Scientist: The target is an M67 family metallopeptidase from Chloroflexota: MLHITQLHLKKIHAHLEAGYPNEACGILIGDIDSVKNDIKTVRDVVLVQNAWEAVHEVTERESQHNRYLINPDDIARADREAAKKDWDIIGFFHSHPDDRSRPSETDREWAWPVISFVIVSVQKGVATTTQSWVLRDDRTQFDEEALATA

The starting design is a 94-residue minibinder: GRLTSAEVRIFVFLLLLFFELAEEAAVALEERGDRERFDYLVAQVERAGEIGERVAERSAGRMRTPEAYAEDRADRREFHELYEEIQAELDALR

Modelled complex:
């Protein structure tokens, strides 16, 4: 289960809408409840630039709808800042412009198990649906994770 | 308990990135003939490798102790110092 505040969710939606029609992305920072191992709580949202080159989008428009790349330096910086507060990277988020908030095969290939993958459908520049997903340890499929907002 | 396989995998991902950056820096320093900075880089790579070994050994255990958790935080801090140094080195070389 992923817990997120409405304030952080609004921050995510605004960032992903601003990236339309391109995929936009970011990093979720927080902690896992030591009493209930299945509960992750978002404590911070790190907005990043999608490092995927726009040239690929012109020639392969459909396949690039689900293409994003988080710069490894942004991941390292986010983990460093999280460590100062005894937090961890607990997830990532990205948009699917004009598509459903479901993971693709490409998403599965690059995902890590256990952490949350939050996908937002951005229809004509407007965030419409938000779903959270977790890749199984065997990497065969995503399961939908309950997303609780406050 | 609180550290999961995902947390270890993210650390391993960052460690592999460190080695890729270090390889790029090593090539540049060798081409310049800067032995002193090259030797320093080799020492940093060895320290990162030692951190990786410690993390792997602790993650192989069945139980996580408070001491193991504290050691993970300390290693994570040291690793980020090494990572920032290699990024600064590459920026100076590019």
């Amino acid at each position: 289960m992923l817990h997120i505040t409405q304030l952080h969710l609004k921050k995510i939606h605004a960032h992903l809408e601003a990236g339309y029609p391109n995929e936009a992305c970011g990093i979720l920072i927080g902690d896992i409840d030591s009493v209930k191992n299945d509960i992750k709580t978002v404590r911070d949202v790190v907005l990043v630039q999608n490092a995927w080159e726009a040239v690929h989008e012109v020639t392969e428009r459909e396949s690039q709808h689900n293409r994003y790349l988080i710069n490894p330096d942004d991941i390292a910086r986010a983990d460093r800042e999280a460590a100062k507060k005894d937090w961890d990277i607990i997830g990532f988020f990205h948009s699917h412009p004009d598509d459903r908030s479901r993971p693709s095969e490409t998403d599965r290939e690059w995902a890590w198990p256990v952490i949350s993958f939050v996908i937002v459908s951005v229809q004509k520049g407007v965030a419409t649906t938000t779903q959270s997903w977790v890749l199984r340890d065997d990497r065969t499929q995503f399961d939908e994770e309950a997303l609780a907002t406050a | 308990g609180r550290l999961t396989s995902a947390e270890v995998r993210i650390f391993v991902f960052l460690l592999l990135l460190f080695f890729e950056l270090a390889e790029e820096a090593a090539v540049a320093l060798e081409e310049r003939g800067d032995r002193e900075r090259f030797d320093y880089l080799v020492a940093q790579v060895e320290r990162a490798g030692e951190i990786g070994e410690r993390v792997a050994e602790r993650s192989a255990g069945r139980m996580r102790t408070p001491e193991a958790y504290a050691e993970d935080r300390a290693d994570r801090r040291e690793f980020h110092e090494l990572y920032e140094e290699i990024q600064a080195e590459l920026d100076a070389l590019r």

How does it sit?

Colleague: Binder helix 1 lays I10, F13, L14 and L17 across a mostly nonpolar surface that includes target P72, I75, A76, I89 and W112. Helix 3 is more polar, with R76, H80, Y83, E84 and Q87 meeting target residues such as D73, D79, R80 and D88. The structures, and every judgment that binding rises, falls or holds, are computed rather than measured.

Scientist: In the first round, does binding rise after L14Q?

Colleague: No, it is predicted to fall sharply. Binder L14 rests against target I75, A76 and D79, while the glutamine variant has no reliable docking position. A polar amide probably pays to shed water there and gets little back. The starting design remains the running best.

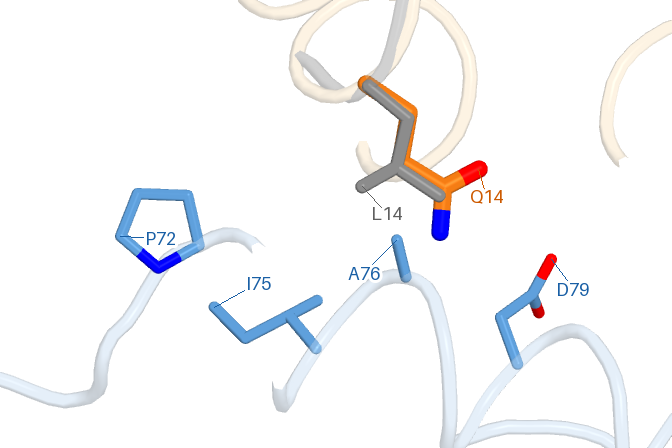
L14Q laid onto the earlier pose, with the old side chain gray, the new one orange, and target P72, I75, A76 and D79 blue. In every panel, a dashed line is a polar contact in that particular model; a bond that most other predictions lack is treated as absent in the text.

Scientist: Does R76A cost us anything in binding?

Colleague: Yes, a great deal of predicted binding. Binder R76 forms salt bridges with target D79 and D88, hydrogen-bonds to the backbone of D79 and W87, and touches A83. Alanine has neither the charge nor the reach, which may be why this variant cannot be placed with confidence.

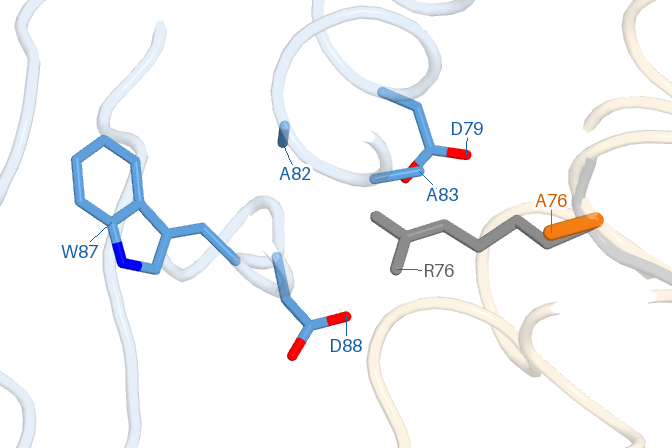
R76A laid onto the earlier pose, near target D79, A83, W87 and D88.

Scientist: Would F13R+E84Y outcompete the running best?

Colleague: No, it is expected to lose badly. Binder F13 lies against target I75 and W112, and binder E84 pairs with target R80. With both replaced, no trustworthy complex emerges. Charge in a greasy patch and a missing salt bridge are both plausible causes.

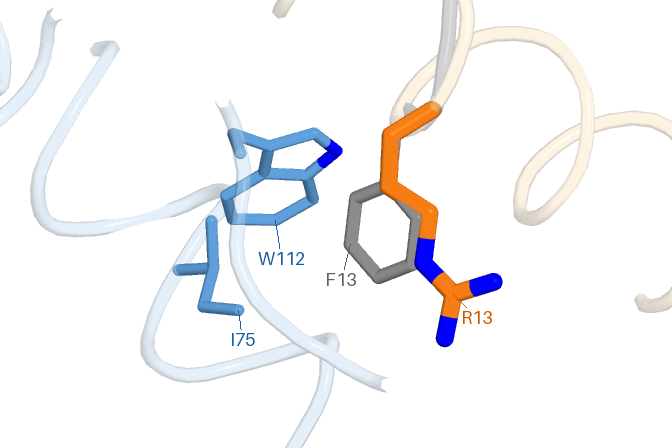
F13R laid onto the earlier pose, beside target I75 and W112.

Scientist: Following R76Y, how does the binder compare with the running best?

Colleague: Its predicted binding is far worse, and its placement is uncertain. Tyrosine offers bulk but cannot reproduce arginine's salt bridges to target D79 and D88. Together with alanine, it suggests that this site needs positive charge.

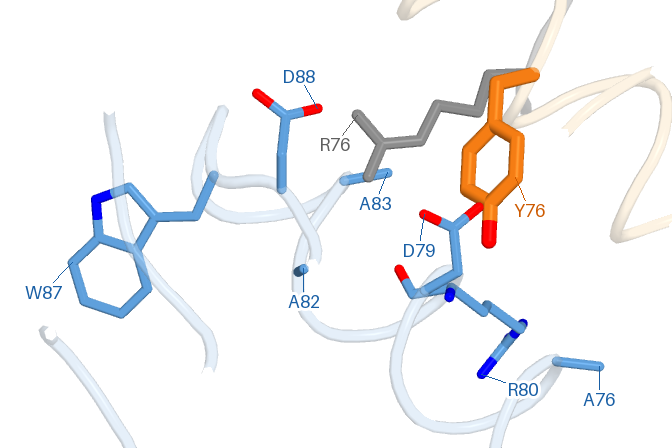
R76Y laid onto the earlier pose, among target D79, A83, W87 and D88.

Scientist: Tell me whether binding rises after L17Y.

Colleague: Yes, predicted binding rises greatly, and this becomes the running best. Both leucine and tyrosine contact target P72. Aromatic rings often stack well on proline, though the unchanged partner leaves the size of the gain unexplained. Elsewhere, binder R9 no longer sits near the like-charged target R139.

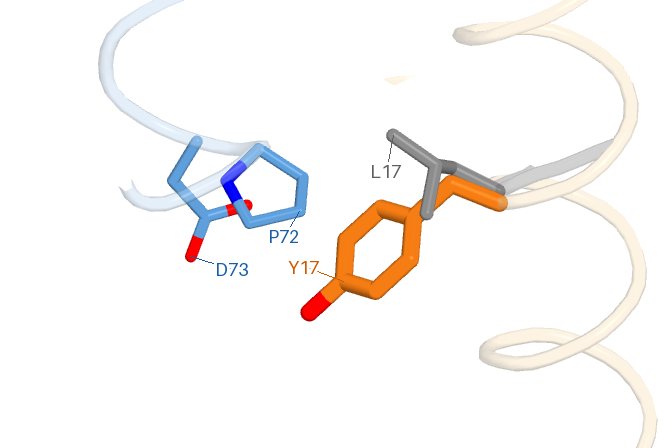
L17Y beside target P72 and D73.

Scientist: With Y17 carried forward, does H80D+E84D cost us anything?

Colleague: Yes, the computed loss is large, with no dependable bound arrangement. Binder H80 nestles against target A76, D79 and R80 and hydrogen-bonds to D79, while binder E84 pairs with target R80. Aspartate at 80 may repel target D79, and the shorter acid at 84 may miss its partner. Their effects are not separated.

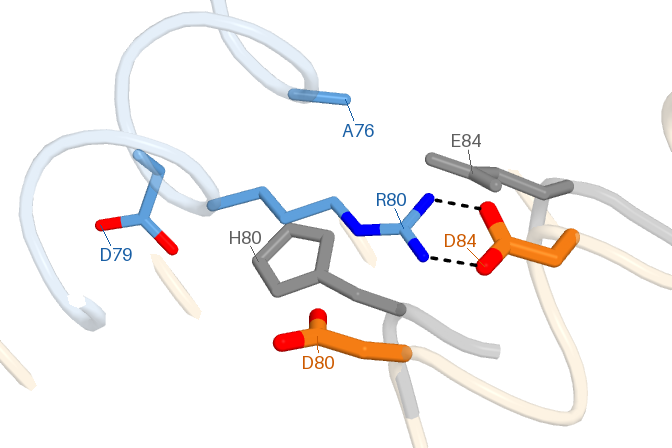
H80D+E84D with target A76, D79 and R80.

Scientist: Would L3I+L14D outcompete the running best?

Colleague: No, it is predicted to lose by a wide margin. Binder L3 touches target I32 and D88, binder L14 covers target I75, A76 and D79, and the variant finds no convincing fit. I suspect the aspartate, which would bury an acid beside another acid, but L3I may contribute.

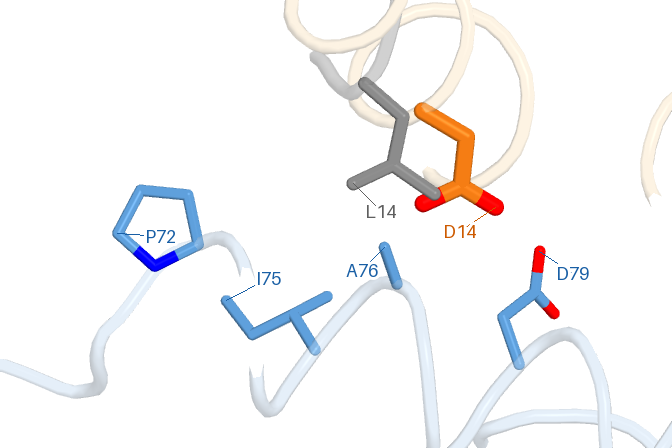
L14D facing target P72, I75, A76 and D79.

Scientist: Following L14H, how does binding compare?

Colleague: It is modelled as far worse. Leucine's packing against target I75, A76 and D79 gives way to an uncertain placement. Histidine is flat and polar, so it probably suits this nonpolar spot as poorly as glutamine.

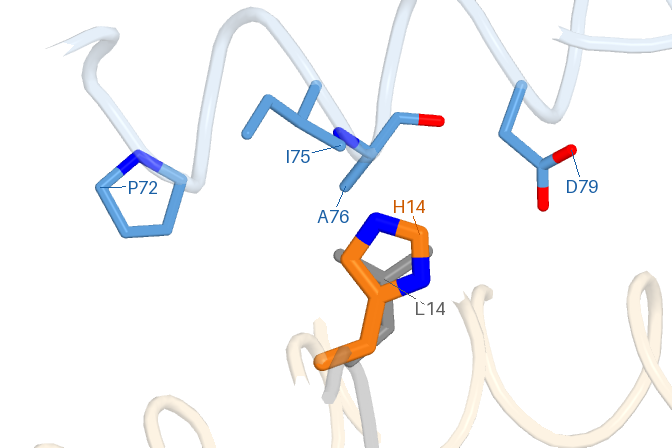
L14H against target P72, I75, A76 and D79.

Scientist: Does binding rise after R73K?

Colleague: No, predicted binding stays about flat. Binder R73 both leans on target D86 and forms a salt bridge with it. Lysine keeps just the bridge, which appears to suffice. The running best retains arginine.

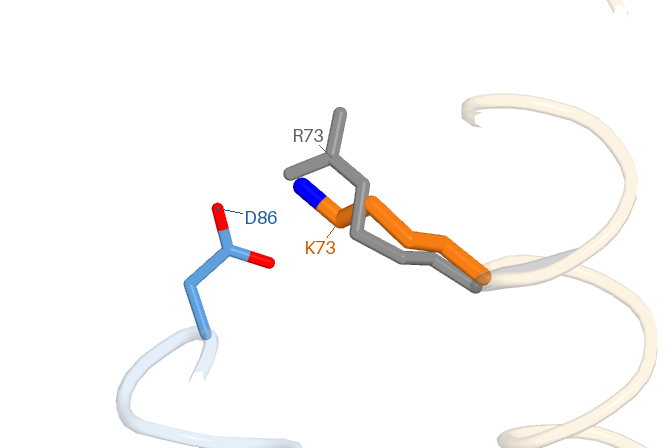
R73K next to target D86.

Scientist: Is there a cost to L14M?

Colleague: Yes, predicted binding drops, though less than with the polar replacements. Methionine still contacts target I75, A76 and D79, and binder H80 even gains a hydrogen bond to the backbone of target R80. The contacts don't explain the loss; perhaps branched leucine fits more snugly than flexible methionine.

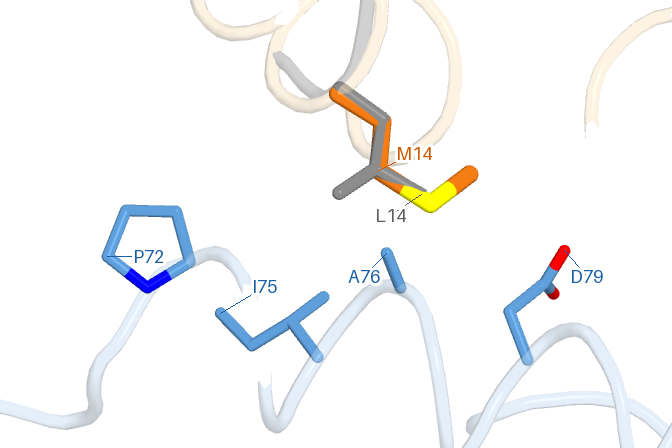
L14M with target P72, I75, A76 and D79.

Scientist: Would Y69R+R76K outcompete the running best?

Colleague: Plausibly not; they look evenly matched in the prediction, so neither mutation is kept. Binder K76 preserves the salt bridges to target D79 and D88 but loses arginine's backbone hydrogen bonds and its contact with target A83. Binder position 69 goes from grazing target D86 to bridging D86 and D88, and binder H80 gains a bond to the target R80 backbone. Gains may be offsetting losses.

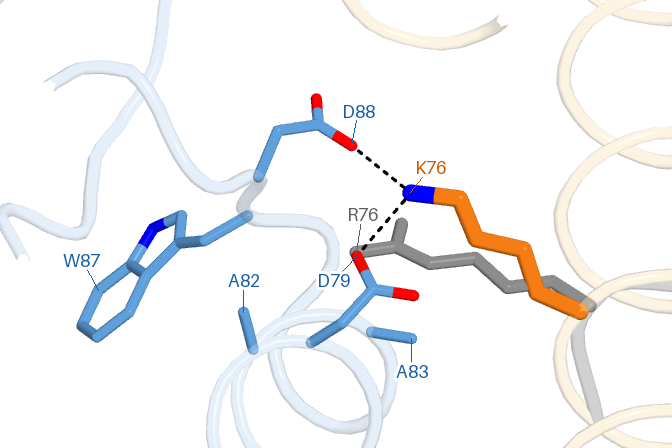
R76K near target D79, A83, W87 and D88.

Scientist: How does the binder compare following F13M?

Colleague: It is expected to bind worse. Binder F13 spans target P72, I75 and W112, whereas methionine reaches only I75, suggesting that the ring's breadth matters. Binder A6 also loses its packing against target V114, and binder R9 again approaches target R139.

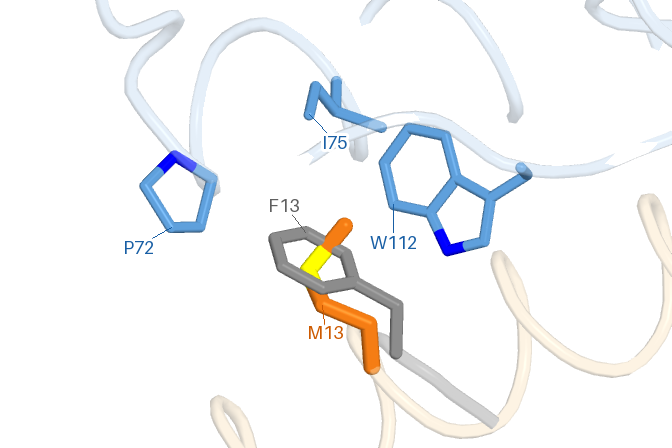
F13M among target P72, I75 and W112.

Scientist: Does binding go up after E7M+R76D?

Colleague: No, computed binding falls steeply. Methionine takes binder E7's negative charge away from target D88, but makes no lasting contact. At binder position 76, the salt bridges and backbone bonds give way to an acid close to target D79. That reversal probably overwhelms any relief at position 7.

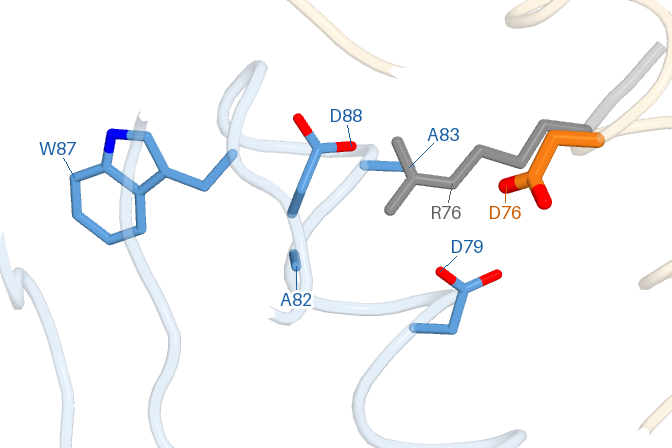
R76D beside target D79, A83, W87 and D88.

Scientist: Does R9I cost us anything?

Colleague: No, it gains predicted binding and joins L17Y in the running best. Binder R9 contacts target W112 and P113; isoleucine contacts W112 and V114, nonpolar neighbours that likely suit a compact hydrocarbon. Binder I10 also picks up target D79, while binder A6 eases off target V114.

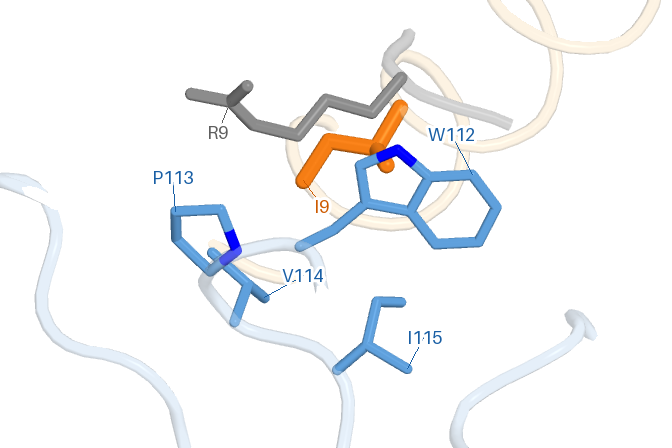
R9I with target W112, P113, V114 and I115.

Scientist: Would I10P+R76K outcompete that design?

Colleague: No, it is predicted to trail far behind. Binder I10 touches target D79, I89, F92 and W112, and proline keeps only I89 and F92. Lysine retains just the salt bridges at binder position 76. The binder shifts, and its L14 loses target D79. Proline may distort helix 1, but lysine, here without Y69R, could share the blame.

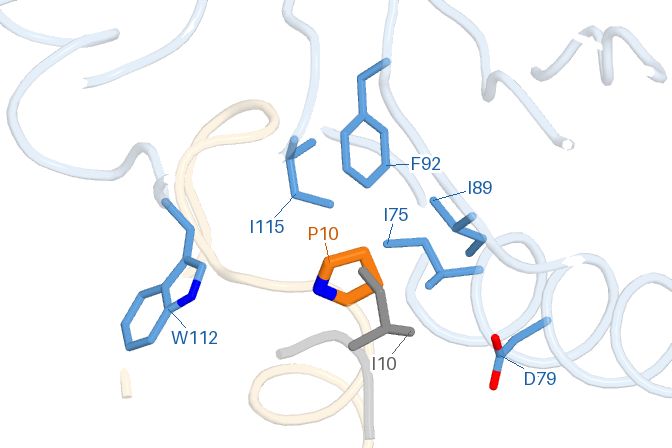
I10P among target D79, I89, F92 and W112.

Scientist: Following A6R+I9R, where does binding stand?

Colleague: Far below the running best, by prediction. Binder A6 only brushes target I32, I89, V114 and I115, while arginine presses against V114. Restoring binder R9 trades target V114 for P113 and brings positive charge near target R139, and binder I10 loses target D79. Undoing R9I probably explains part of the drop, and crowding at position 6 may add to it.

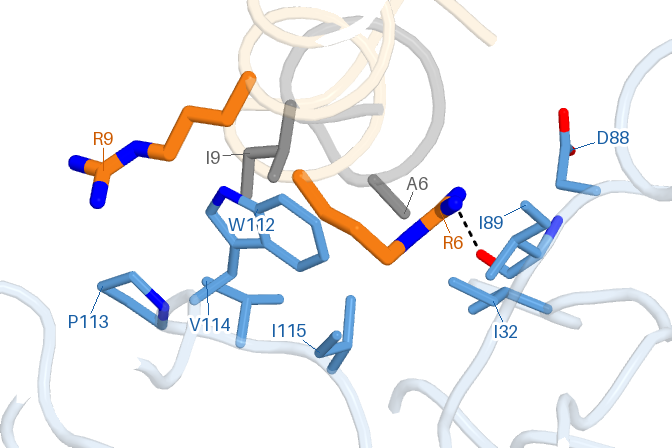
A6R+I9R near target I32, I89, W112, P113 and V114.

Scientist: Does binding rise after A48V+E84L?

Colleague: No, it is modelled as roughly unchanged, and neither mutation is kept. Binder position 48, on helix 2, has no stable target contact either way. Binder L84 still lies against target R80 without glutamate's salt bridge, which suggests that bridge is dispensable.

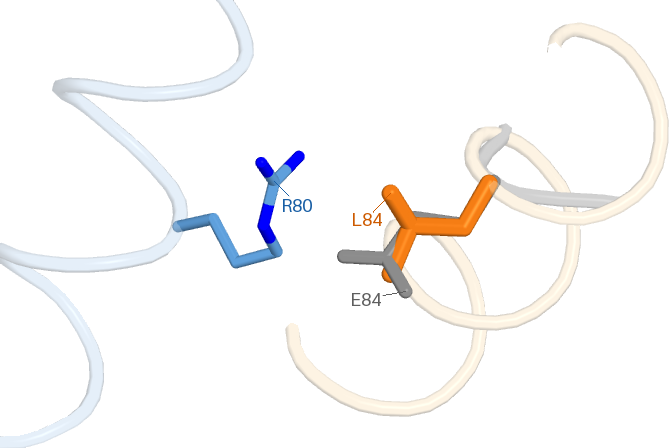
E84L beside target R80.

Scientist: Does E7R+E46R cost us any binding?

Colleague: No, predicted binding improves, and both mutations enter the running best. Binder E7 sits near the like-charged target D88, whereas arginine rests against D88 and forms salt bridges with it and target D86. Binder position 46 makes no steady contact before or after. E7R is thus the likelier cause, although it is never tried alone.

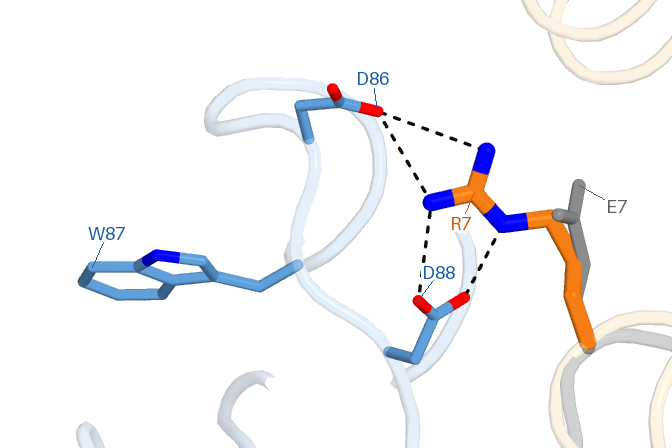
E7R with target D86, W87 and D88.

Scientist: Which design is best overall?

Colleague: The one carrying E7R+R9I+L17Y+E46R, which has a confidently modelled interface and is predicted to bind far better than the start. Its sequence is: GRLTSARVIIFVFLLLYFFELAEEAAVALEERGDRERFDYLVAQVRRAGEIGERVAERSAGRMRTPEAYAEDRADRREFHELYEEIQAELDALR

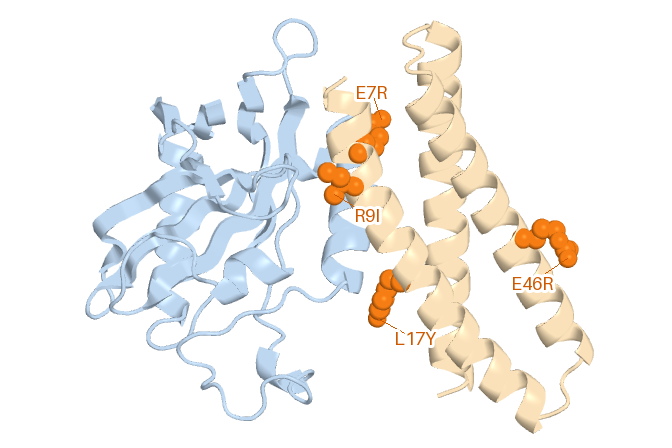
The whole final complex, with the target pale blue, the binder pale orange, and side chains that differ from the start as orange spheres.

Scientist: So what does this target want from a binder?

Colleague: The predictions favor a nonpolar stripe along binder helix 1: isoleucines at 9 and 10 around target W112, a broad ring at 13 across target P72, I75 and W112, leucine at 14 against target I75 and A76, and tyrosine at 17 on target P72.

Beside that stripe, they favor positive charge facing target D79, D86 and D88, above all from binder R76, which also bonds to the target backbone, and probably from binder R7. Binder H80 supplies a hydrogen bond to target D79, and binder Y83 and Q87 to target D73, though none is tested alone. Binder positions 73 and 84 look more forgiving.

They disfavor polar residues or even methionine at binder position 14, losing the ring at 13, and losing the positive charge at 76. Paired mutations also warn, less directly, against acids facing target D79, proline at binder position 10 and a bulky arginine at 6.